# Fitting a helical minibinder to SdhE

How can a binder grip a surface rich in prolines, leucines and acidic residues? Proline rings offer small nonpolar patches and no backbone NH, while nearby carboxylates are costly to bury without polar partners. This site on the FAD assembly factor SdhE, from a gammaproteobacterium, poses that problem for a 78-residue minibinder with two helices.

Target sequence: MAGTGSAGAAAEAQAGSPGGAGLDPEGRRLLWRCRRGMKELDVLLERFAREHLALASSEQRRTFDRFLDLPDPLLADYLLGQVTPPEPELARLACRISGRLPGGMI

Starting binder: QLNRFKHLSKRERRMITFANILAQLDDFEEKLLRKYPDDSNPYYRRLLRVTRRMKRRLIKKHKKAAKKKKKKKKKKKQ

Structure prediction before any mutation:
């Protein structure tokens, strides 16, 4: 069982409780920033935040914060279109948020 | 939240959307220029070009819509 790492993964998943419960003030601020007023963006951003922010590292939260600084037209291109952010770290994040694999695999 | 704008005309909602998106693009451009003032980072340079292109296209589209409304008013008067 130690070779699977399931216990560690379960702890991370459990800490990602829905609805923002257990989030510190920074995590709640990031969740608030996910509300862009465009339904398609809001669904993807809020779902990702609710599922991942509780166990996100400080570095991961800073990267998400930088991603949320992007204007709505760029967010739409990156999350809903087939446009890749030029910075690799943001490109990987966009794939995680949208659920796309590199190269268009689901 | 959506109900807050139900009393606005379609024209008024488009103007609010234009202003909001333009402000976001302006703010983002300012952040890029502040963080990398001499354009040394290739990722930020590309983002800056894209941002400026989006602003130009947005303004051009807005001006075209305004000109179309002016033409309709003049034709009605004549």
């Amino acid at each position: 069982m130690a070779g699977t790492g399931s216990a560690g993964a379960a702890a991370e998943a459990q800490a990602g409780s829905p609805g923002g419960a257990g989030l510190d003030p920074e995590g709640r601020r990031l969740l608030w920033r996910c509300r862009r007023g465009m339904k398609e963006l809001d669904v993807l951003l809020e779902r990702f935040a609710r599922e991942h922010l509780a166990l996100a590292s400080s570095e991961q939260r800073r990267t998400f914060d930088r991603f949320l600084d992007l204007p709505d037209p760029l967010l739409a291109d990156y999350l809903l279109g087939q446009v890749t952010p030029p910075e690799p770290e943001l490109a990987r994040l966009a794939c995680r948020i949208s659920g796309r694999l590199p190269g268009g695999m689901i | 939240q959506l109900n807050r704008f139900k009393h606005l005309s379609k024209r008024e909602r488009r103007m609010i959307t234009f202003a909001n998106i333009l402000a976001q693009l302006d703010d983002f451009e300012e952040k890029l220029l502040r963080k990398y003032p001499d354009d040394s980072n290739p990722y930020y340079r590309r983002l800056l070009r894209v941002t400026r292109r989006m602003k130009r296209r947005l303004i051009k589209k807005h001006k075209k819509a305004a000109k179309k409304k002016k033409k309709k008013k003049k034709k009605k008067k004549q």

Nothing here was tested at the bench: the structures and all changes in binding are model predictions. Each step applies swaps to the baseline, the best binder so far, and they carry forward only if the variant comes out ahead.

## Step 1: p.Arg46Gln + p.Val50Trp

What happens when helix 2 loses a charge and gains a large ring?

Result: Predicted binding is essentially unchanged. Trp50 packs against target Pro73 and Leu74, whereas valine only grazed Leu74. However, Gln46 loses arginine's contact with target Pro86, Leu47 leaves that proline too, and Tyr43 releases target Glu87 and Pro88. Gains and losses may cancel.

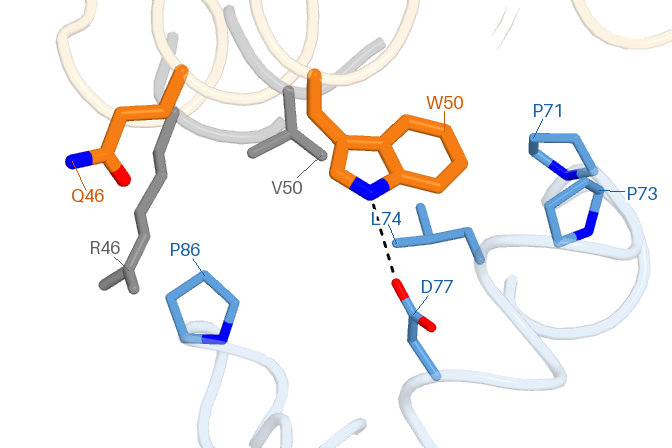
Binder p.Val50Trp + p.Arg46Gln near target Pro73, Leu74 and Pro86, with old side chains gray, new ones orange and target residues blue. In every panel, a dashed line is a polar contact in that particular model; some don't hold up in repeat predictions, and the text doesn't count them.

## Step 2: p.Arg46Phe + p.Val50Ala

Does an aromatic at 46 go with a smaller residue at 50?

Result: The pair is predicted to diminish binding sharply. Arg46 lay against target Pro86 and Val50 brushed Leu74, but the variant cannot be placed reliably, so neither swap's role is visible.

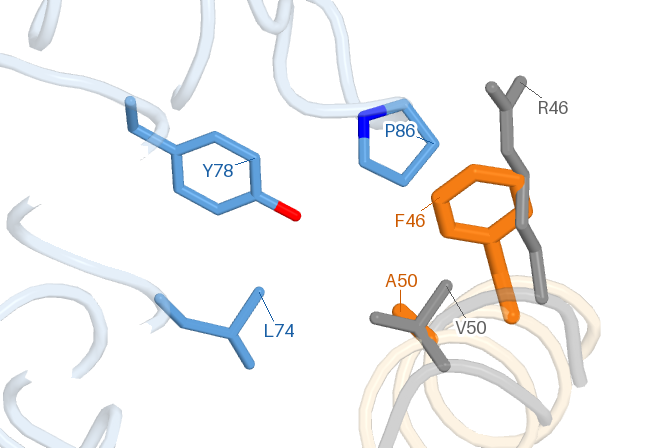
Binder p.Arg46Phe + p.Val50Ala beside target Leu74, Tyr78 and Pro86.

## Step 3: p.Ile21Val + p.Phe28Pro + p.Lys35Met + p.Leu47Ile

How do these four nonpolar replacements fare?

Result: The variant is far less likely to bind, by the model, and has no dependable pose. In the baseline, Ile21 meets target Pro73, Leu47 meets Pro86, and Phe28 covers Leu70, Pro71 and Leu74. Proline removes that broad ring and probably disturbs helix 1, making it the leading suspect.

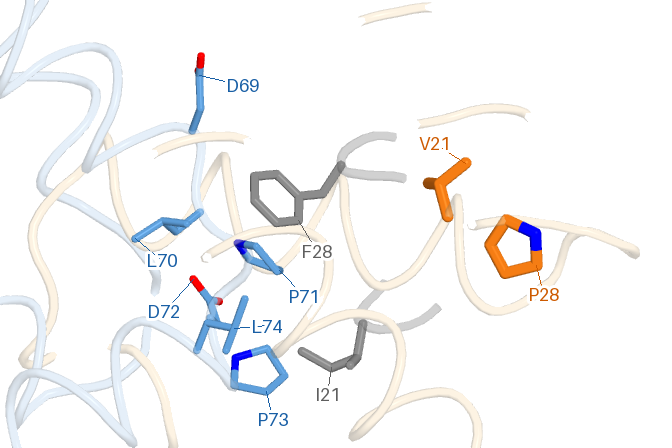
Binder p.Ile21Val + p.Phe28Pro, overlaid on the baseline pose near target Leu70, Pro71, Pro73 and Leu74.

## Step 4: p.Arg11Lys + p.Val50Ile

Can two conservative swaps matter?

Result: Predicted binding is improved, and this variant becomes the baseline. Position 11 makes no lasting contact with either side chain. Ile50, one carbon larger than valine, lightly touches target Tyr78 and Pro86 as well as Leu74, which plausibly helps. Elsewhere, binder Lys35 gains a salt bridge to target Asp69 and Tyr36 packs against target Arg66, though Lys31 nears the like charge of target Arg33.

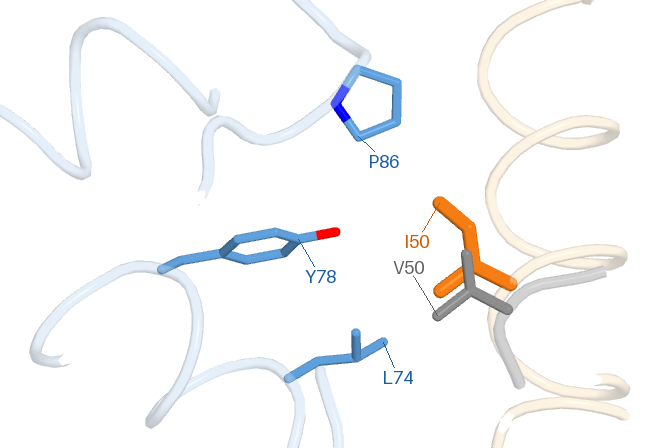
Binder p.Val50Ile among target Leu74, Tyr78 and Pro86.

## Step 5: p.Ile21Gln + p.Lys31Tyr + p.Met54Ala + p.Lys69Ala

What follows from replacing two lysines and two hydrophobic residues?

Result: The variant comes out ahead in the prediction, and all four swaps enter the baseline. Gln21 keeps isoleucine's contact with target Pro73. Tyr31 gives up lysine's salt bridge to target Asp69 but escapes the repulsion from Arg33. Ala54 only skims target Leu74 and Asp77, where methionine packed against Pro73 and Leu74. Binder position 69 stays out of contact.

The pose shifts: Ile50 settles against target Val83, and Arg57 forms a salt bridge with target Asp77. Binder Phe28 and Lys35 leave target Asp69, and Tyr36 leaves target Arg66. The smaller residue at 54 may let helix 2 reseat, but no swap is isolated.

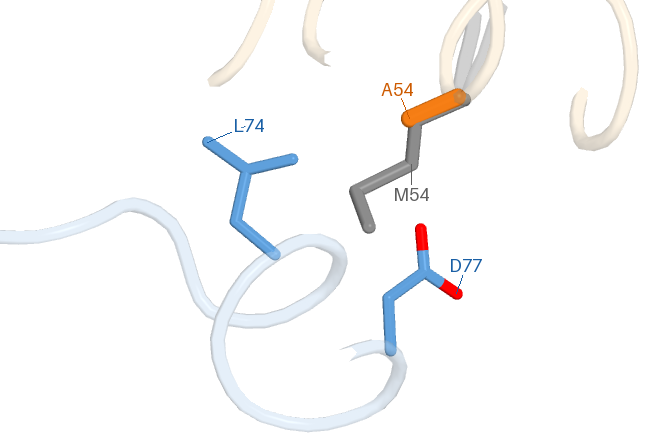
Binder p.Met54Ala near target Leu74 and Asp77, with the old binder overlaid on the new pose.

## Step 6: p.Tyr43Glu + p.Lys55Gln

How does a more negative helix 2 behave?

Result: These swaps are expected to hurt considerably. Tyr43 spans target Pro86, Glu87 and Pro88, while glutamate reaches only Pro86 and brings an acid to an acidic region. Position 55 touches nothing steadily before or after, so the responsibility remains unsettled.

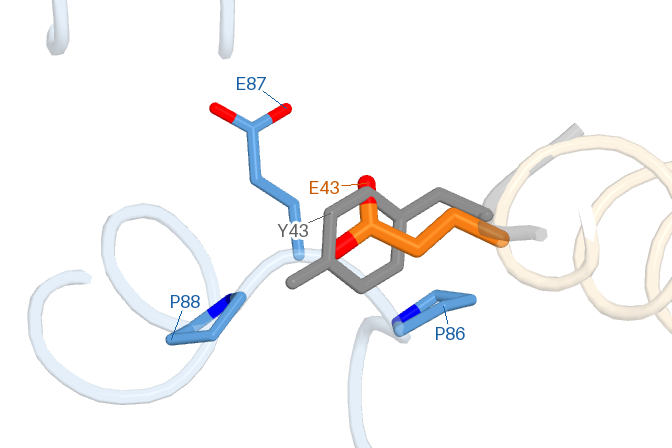
Binder p.Tyr43Glu beside target Pro86, Glu87 and Pro88.

## Step 7: p.Gln21Glu + p.Gln24Phe + p.Leu47Val + p.Arg57Asn

What if two glutamines change together with two helix 2 residues?

Result: Predicted binding is greatly reduced, with no credible pose. Gln24 hydrogen-bonds to target Asp72, including its backbone, which a phenylalanine ring cannot do. Asn57 lacks the charge that paired with target Asp77. Either loss could contribute, as could the changes facing target Pro73 and Pro86.

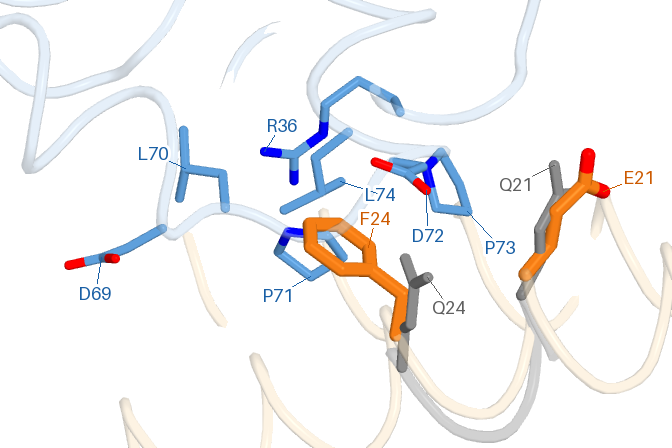
Binder p.Gln24Phe + p.Gln21Glu, overlaid on the baseline pose near target Pro71, Asp72 and Pro73.

## Step 8: p.Phe28Gln + p.Arg57Tyr

Can an aromatic ring move from helix 1 to helix 2?

Result: This variant comes out far behind in the prediction and docks differently. Gln28 abandons target Leu70, Pro71 and Leu74 to hydrogen-bond with Tyr78 and touch Pro86. Tyr57 lies on target Pro71 and Pro73, replacing the Asp77 salt bridge. The new contacts apparently fail to compensate.

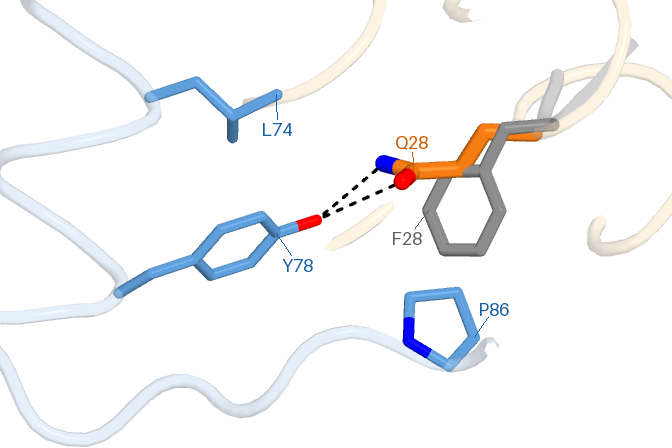
Binder p.Phe28Gln with target Leu74, Tyr78 and Pro86, the old binder overlaid on the new pose.

## Step 9: p.Arg46Gln + p.Ile50Thr + p.Thr51Val + p.Arg57Lys

What do four modest changes along helix 2 add up to?

Result: They are predicted to diminish binding substantially. Gln46 still meets target Pro86, Val51 grazes Leu74 as threonine did, and Lys57 preserves the salt bridge to Asp77. The clearest change is at 50: smaller, more polar threonine loses isoleucine's packing on target Val83 and Pro86, only brushing Leu74 and Tyr78. That is the likeliest cause.

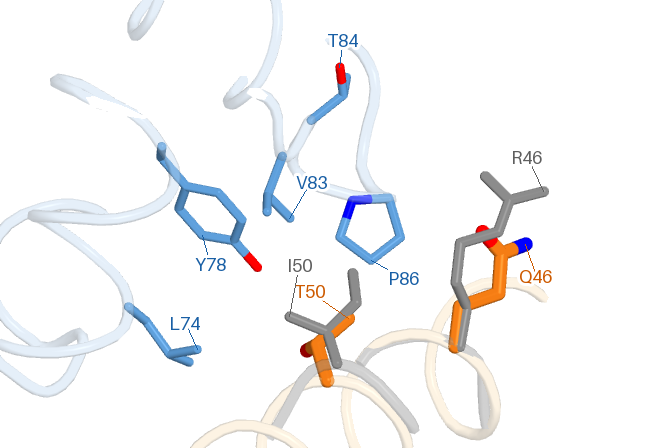
Binder p.Ile50Thr + p.Arg46Gln near target Leu74, Tyr78, Val83 and Pro86.

## Step 10: p.Tyr43Glu + p.Lys77Asn

How does Glu43 fare alongside a swap near the binder's C-terminus?

Result: Predicted binding is about unchanged. Glu43 again retains only target Pro86, and binder position 77 stays off the interface. Losing tyrosine therefore cannot by itself explain step 6, and the contacts do not account for the difference.

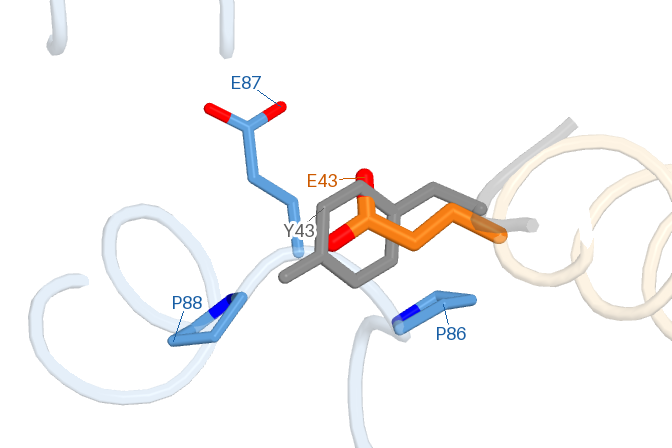
Binder p.Tyr43Glu next to target Pro86, Glu87 and Pro88.

## Step 11: p.Asn3Lys + p.Glu12Gln

Does a more positive N-terminal region make a difference?

Result: The variant draws level with the baseline in the prediction. Neither loop position 3 nor helix 1 position 12 holds a target contact before or after, and the extra charge shows no benefit.

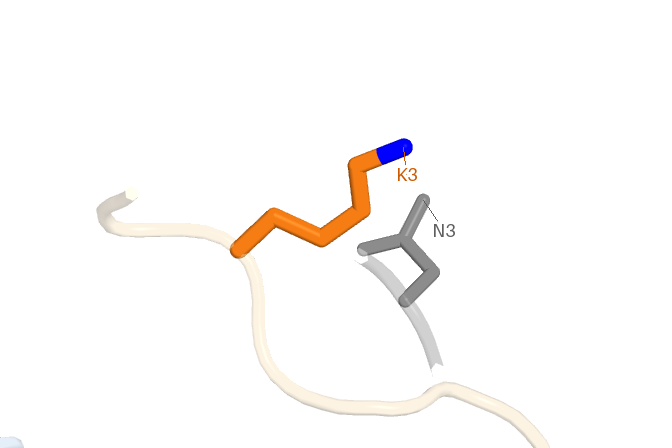
Binder p.Asn3Lys, with the old binder overlaid on the new pose and no target residue close enough to draw.

## Step 12: p.Gln21Ile + p.Gln24Tyr + p.Leu25Met + p.Arg57His

What does a less polar helix 1 do alongside histidine at 57?

Result: Binding is much less likely, by the model, and the pose changes. Ile21 and Met25 lose the target patch around Pro73, Tyr24 trades the Asp72 hydrogen bonds for packing on target Pro102, and His57 makes no salt bridge. Ile21 suited the starting binder, so the other swaps look more suspect.

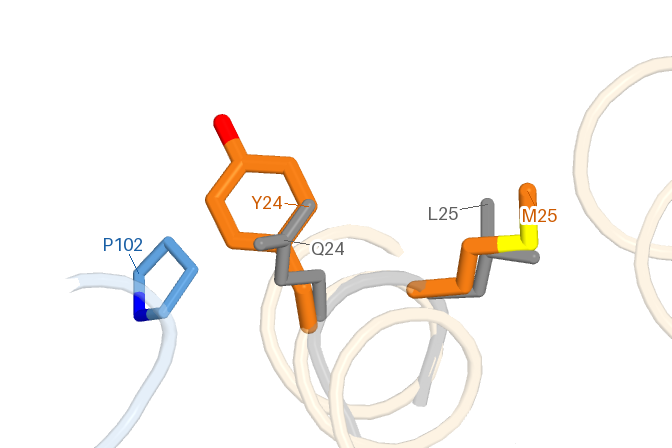
Binder p.Gln24Tyr + p.Leu25Met with target Pro102, the old binder overlaid on the new pose.

## Step 13: p.Arg46Tyr + p.Ile50Leu + p.Thr51Leu + p.Arg57His

How does helix 2 respond to two leucines and two rings?

Result: The variant falls far behind in the prediction, without a trustworthy pose. Leucine branches differently from Ile50 and may fit target Val83 and Pro86 poorly. Histidine, short and mostly neutral, is an unlikely partner for target Asp77. Both explanations are conjecture.

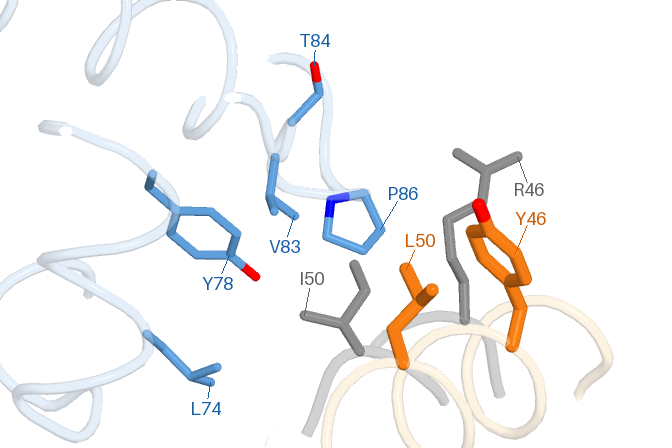
Binder p.Ile50Leu + p.Arg46Tyr, overlaid on the baseline pose near target Tyr78, Val83 and Pro86.

## Step 14: p.Asp27Asn + p.Tyr43Glu

What if helix 1 loses an acid while helix 2 gains one?

Result: The pair is expected neither to help nor to hurt appreciably. Position 27 has no steady contact either way. Glu43 keeps target Pro86 and drops Glu87 and Pro88, again suggesting that tyrosine's wider reach is dispensable.

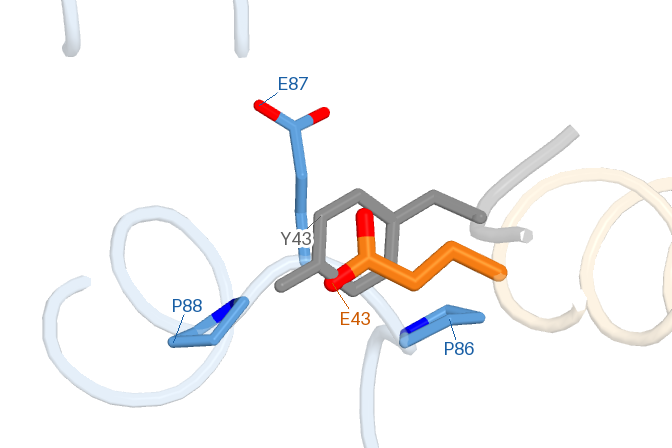
Binder p.Tyr43Glu facing target Pro86, Glu87 and Pro88.

## Step 15: p.Phe28Met + p.Arg46Gln + p.Ile50Thr + p.Arg57Gln

Can methionine and three neutral polar residues serve here?

Result: Predicted binding is heavily reduced. Of phenylalanine's three target partners, Met28 keeps only Pro71. Thr50 moves from target Val83 and Pro86 to Leu74, and Gln57 loses Asp77. Gln46 stays on target Pro86, but Leu47 slips off. The losses on both helices probably add together.

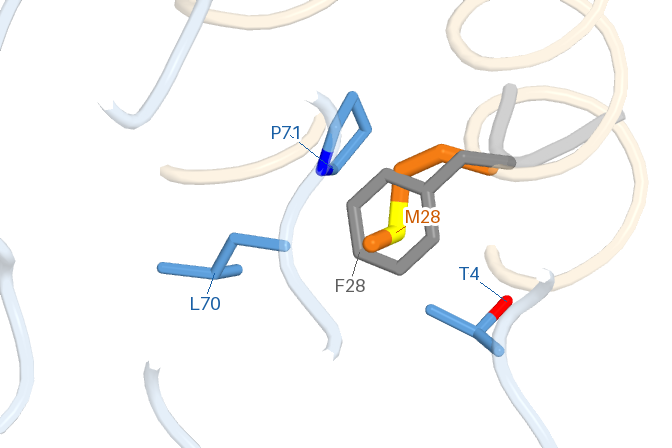
Binder p.Phe28Met near target Leu70 and Pro71, with the old binder overlaid on the new pose.

## Step 16: p.Gln21Ile + p.Gln24Tyr + p.Leu25Arg + p.Ile50Trp

What comes of adding two aromatics, an isoleucine and an arginine?

Result: The set is expected to hurt badly, and no convincing pose emerges. Leu25 rests on target Pro71, Pro73 and Leu74, a nonpolar patch ill suited to arginine's charge. Tyr24 also removes the amide that bonded to target Asp72. Trp50 was tolerated in step 1, though on an earlier baseline.

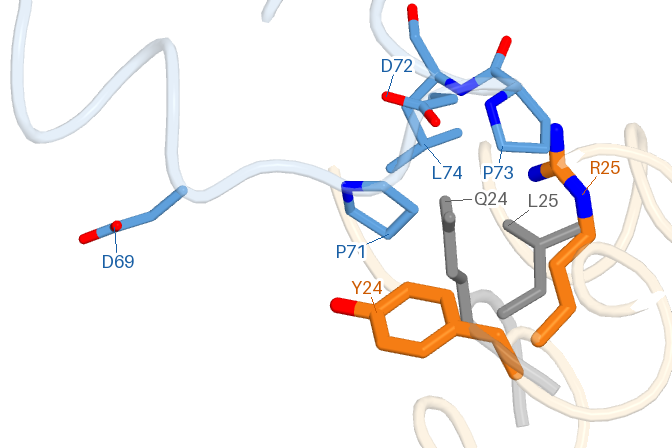
Binder p.Gln24Tyr + p.Leu25Arg, overlaid on the baseline pose near target Pro71, Asp72, Pro73 and Leu74.

## Step 17: p.Tyr43Phe + p.Ala54Leu

How does a more hydrophobic helix 2 perform?

Result: It comes out far behind in the prediction. Phe43 keeps all of tyrosine's partners. Leu54 packs against target Leu74 and Asp77, which alanine only skimmed, while Gln24 loses target Pro71 and Ile50 loses Val83. Leucine may wedge the surfaces apart in this pose, although the earlier pose accommodated methionine.

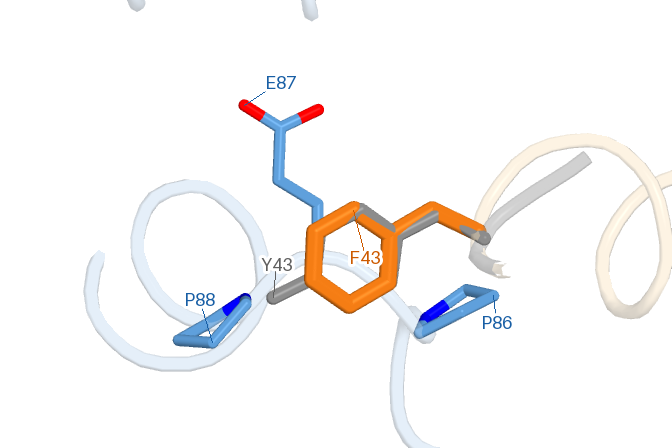
Binder p.Tyr43Phe against target Pro86, Glu87 and Pro88.

## Step 18: p.Gln21Glu + p.Gln24Lys + p.Phe28Ala + p.Ile50Leu

What happens when helix 1 gains opposite charges and sheds a ring, with leucine at 50?

Result: The model rates binding far less likely and finds no reliable pose. Alanine cannot cover target Leu70, Pro71 and Leu74 as Phe28 does. Lys24 could in principle pair with target Asp72, but it may not reproduce glutamine's hydrogen bonds.

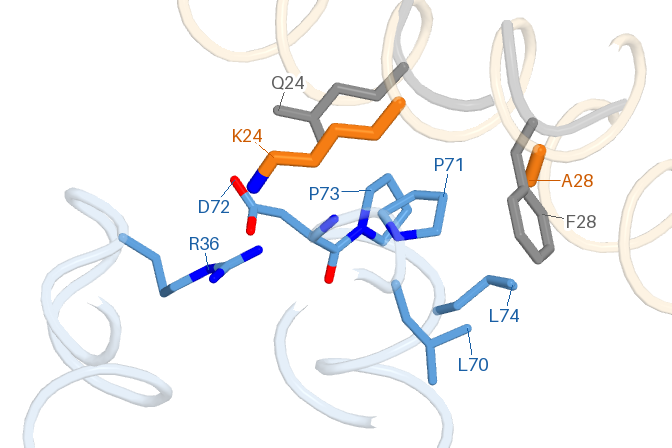
Binder p.Gln24Lys + p.Phe28Ala, overlaid on the baseline pose near target Leu70, Pro71, Asp72 and Leu74.

## Step 19: p.Gln24Met + p.Tyr43His + p.Arg46Met + p.Arg57Leu

Can histidine and three nonpolar side chains replace these polar residues?

Result: The swaps are predicted to diminish binding severely, leaving the pose undetermined. Met24 and Leu57 cannot supply the polar bonds to target Asp72 and Asp77, a plausible cause. The residues facing target Pro86 change too, so nothing is isolated.

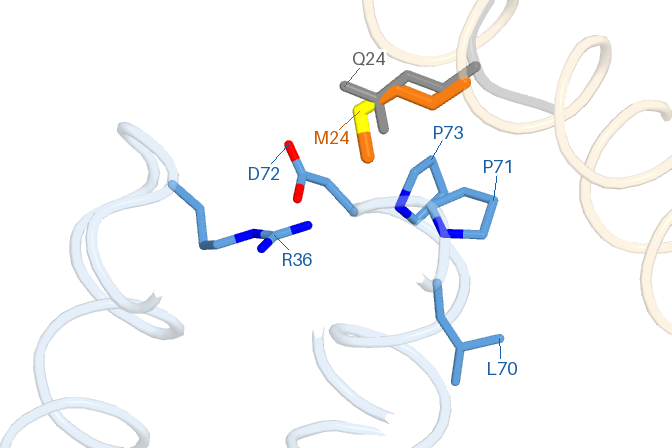
Binder p.Gln24Met, overlaid on the baseline pose near target Pro71, Asp72 and Pro73.

## The resulting binder

The best design is the baseline from step 5, carrying p.Arg11Lys + p.Ile21Gln + p.Lys31Tyr + p.Val50Ile + p.Met54Ala + p.Lys69Ala. It comes out far ahead of the starting binder in the prediction, with a confidently modelled interface.

Final binder: QLNRFKHLSKKERRMITFANQLAQLDDFEEYLLRKYPDDSNPYYRRLLRITRRAKRRLIKKHKKAAKKAKKKKKKKKQ

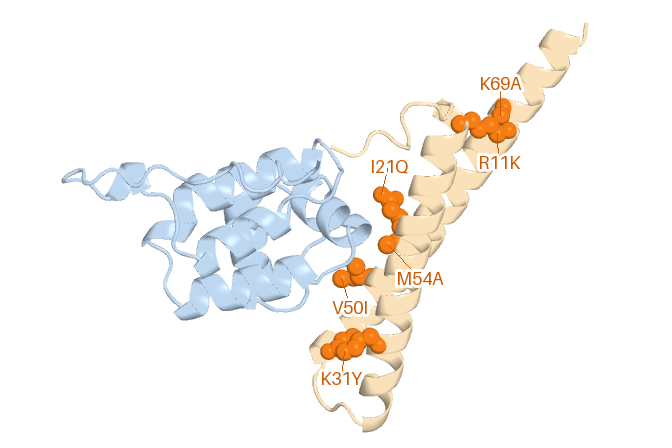
The whole final complex, target pale blue and binder pale orange, with side chains that differ from the start as orange spheres.

## What SdhE asks of a binder

On helix 1, the predictions favor nonpolar Leu25 and aromatic Phe28 over the target's Leu70, Pro71, Pro73 and Leu74, with the Gln24 amide hydrogen-bonding to target Asp72. Position 21 can meet target Pro73 with glutamine or isoleucine.

On helix 2, they favor isoleucine at 50 against target Val83 and Pro86, a small residue at 54, and arginine at 57 to pair with target Asp77. Binder Tyr43, Arg46 and Leu47 surround target Pro86, with position 43 apparently the most forgiving.

The predictions argue against losing the ring at 28, the amide at 24 or the charge at 57, and against threonine at 50 or leucine at 54. Because these swaps were tried in combinations, each warning is an inference. The favored pattern covers the target's prolines and leucines with nonpolar side chains while giving its Asp72 and Asp77 polar partners.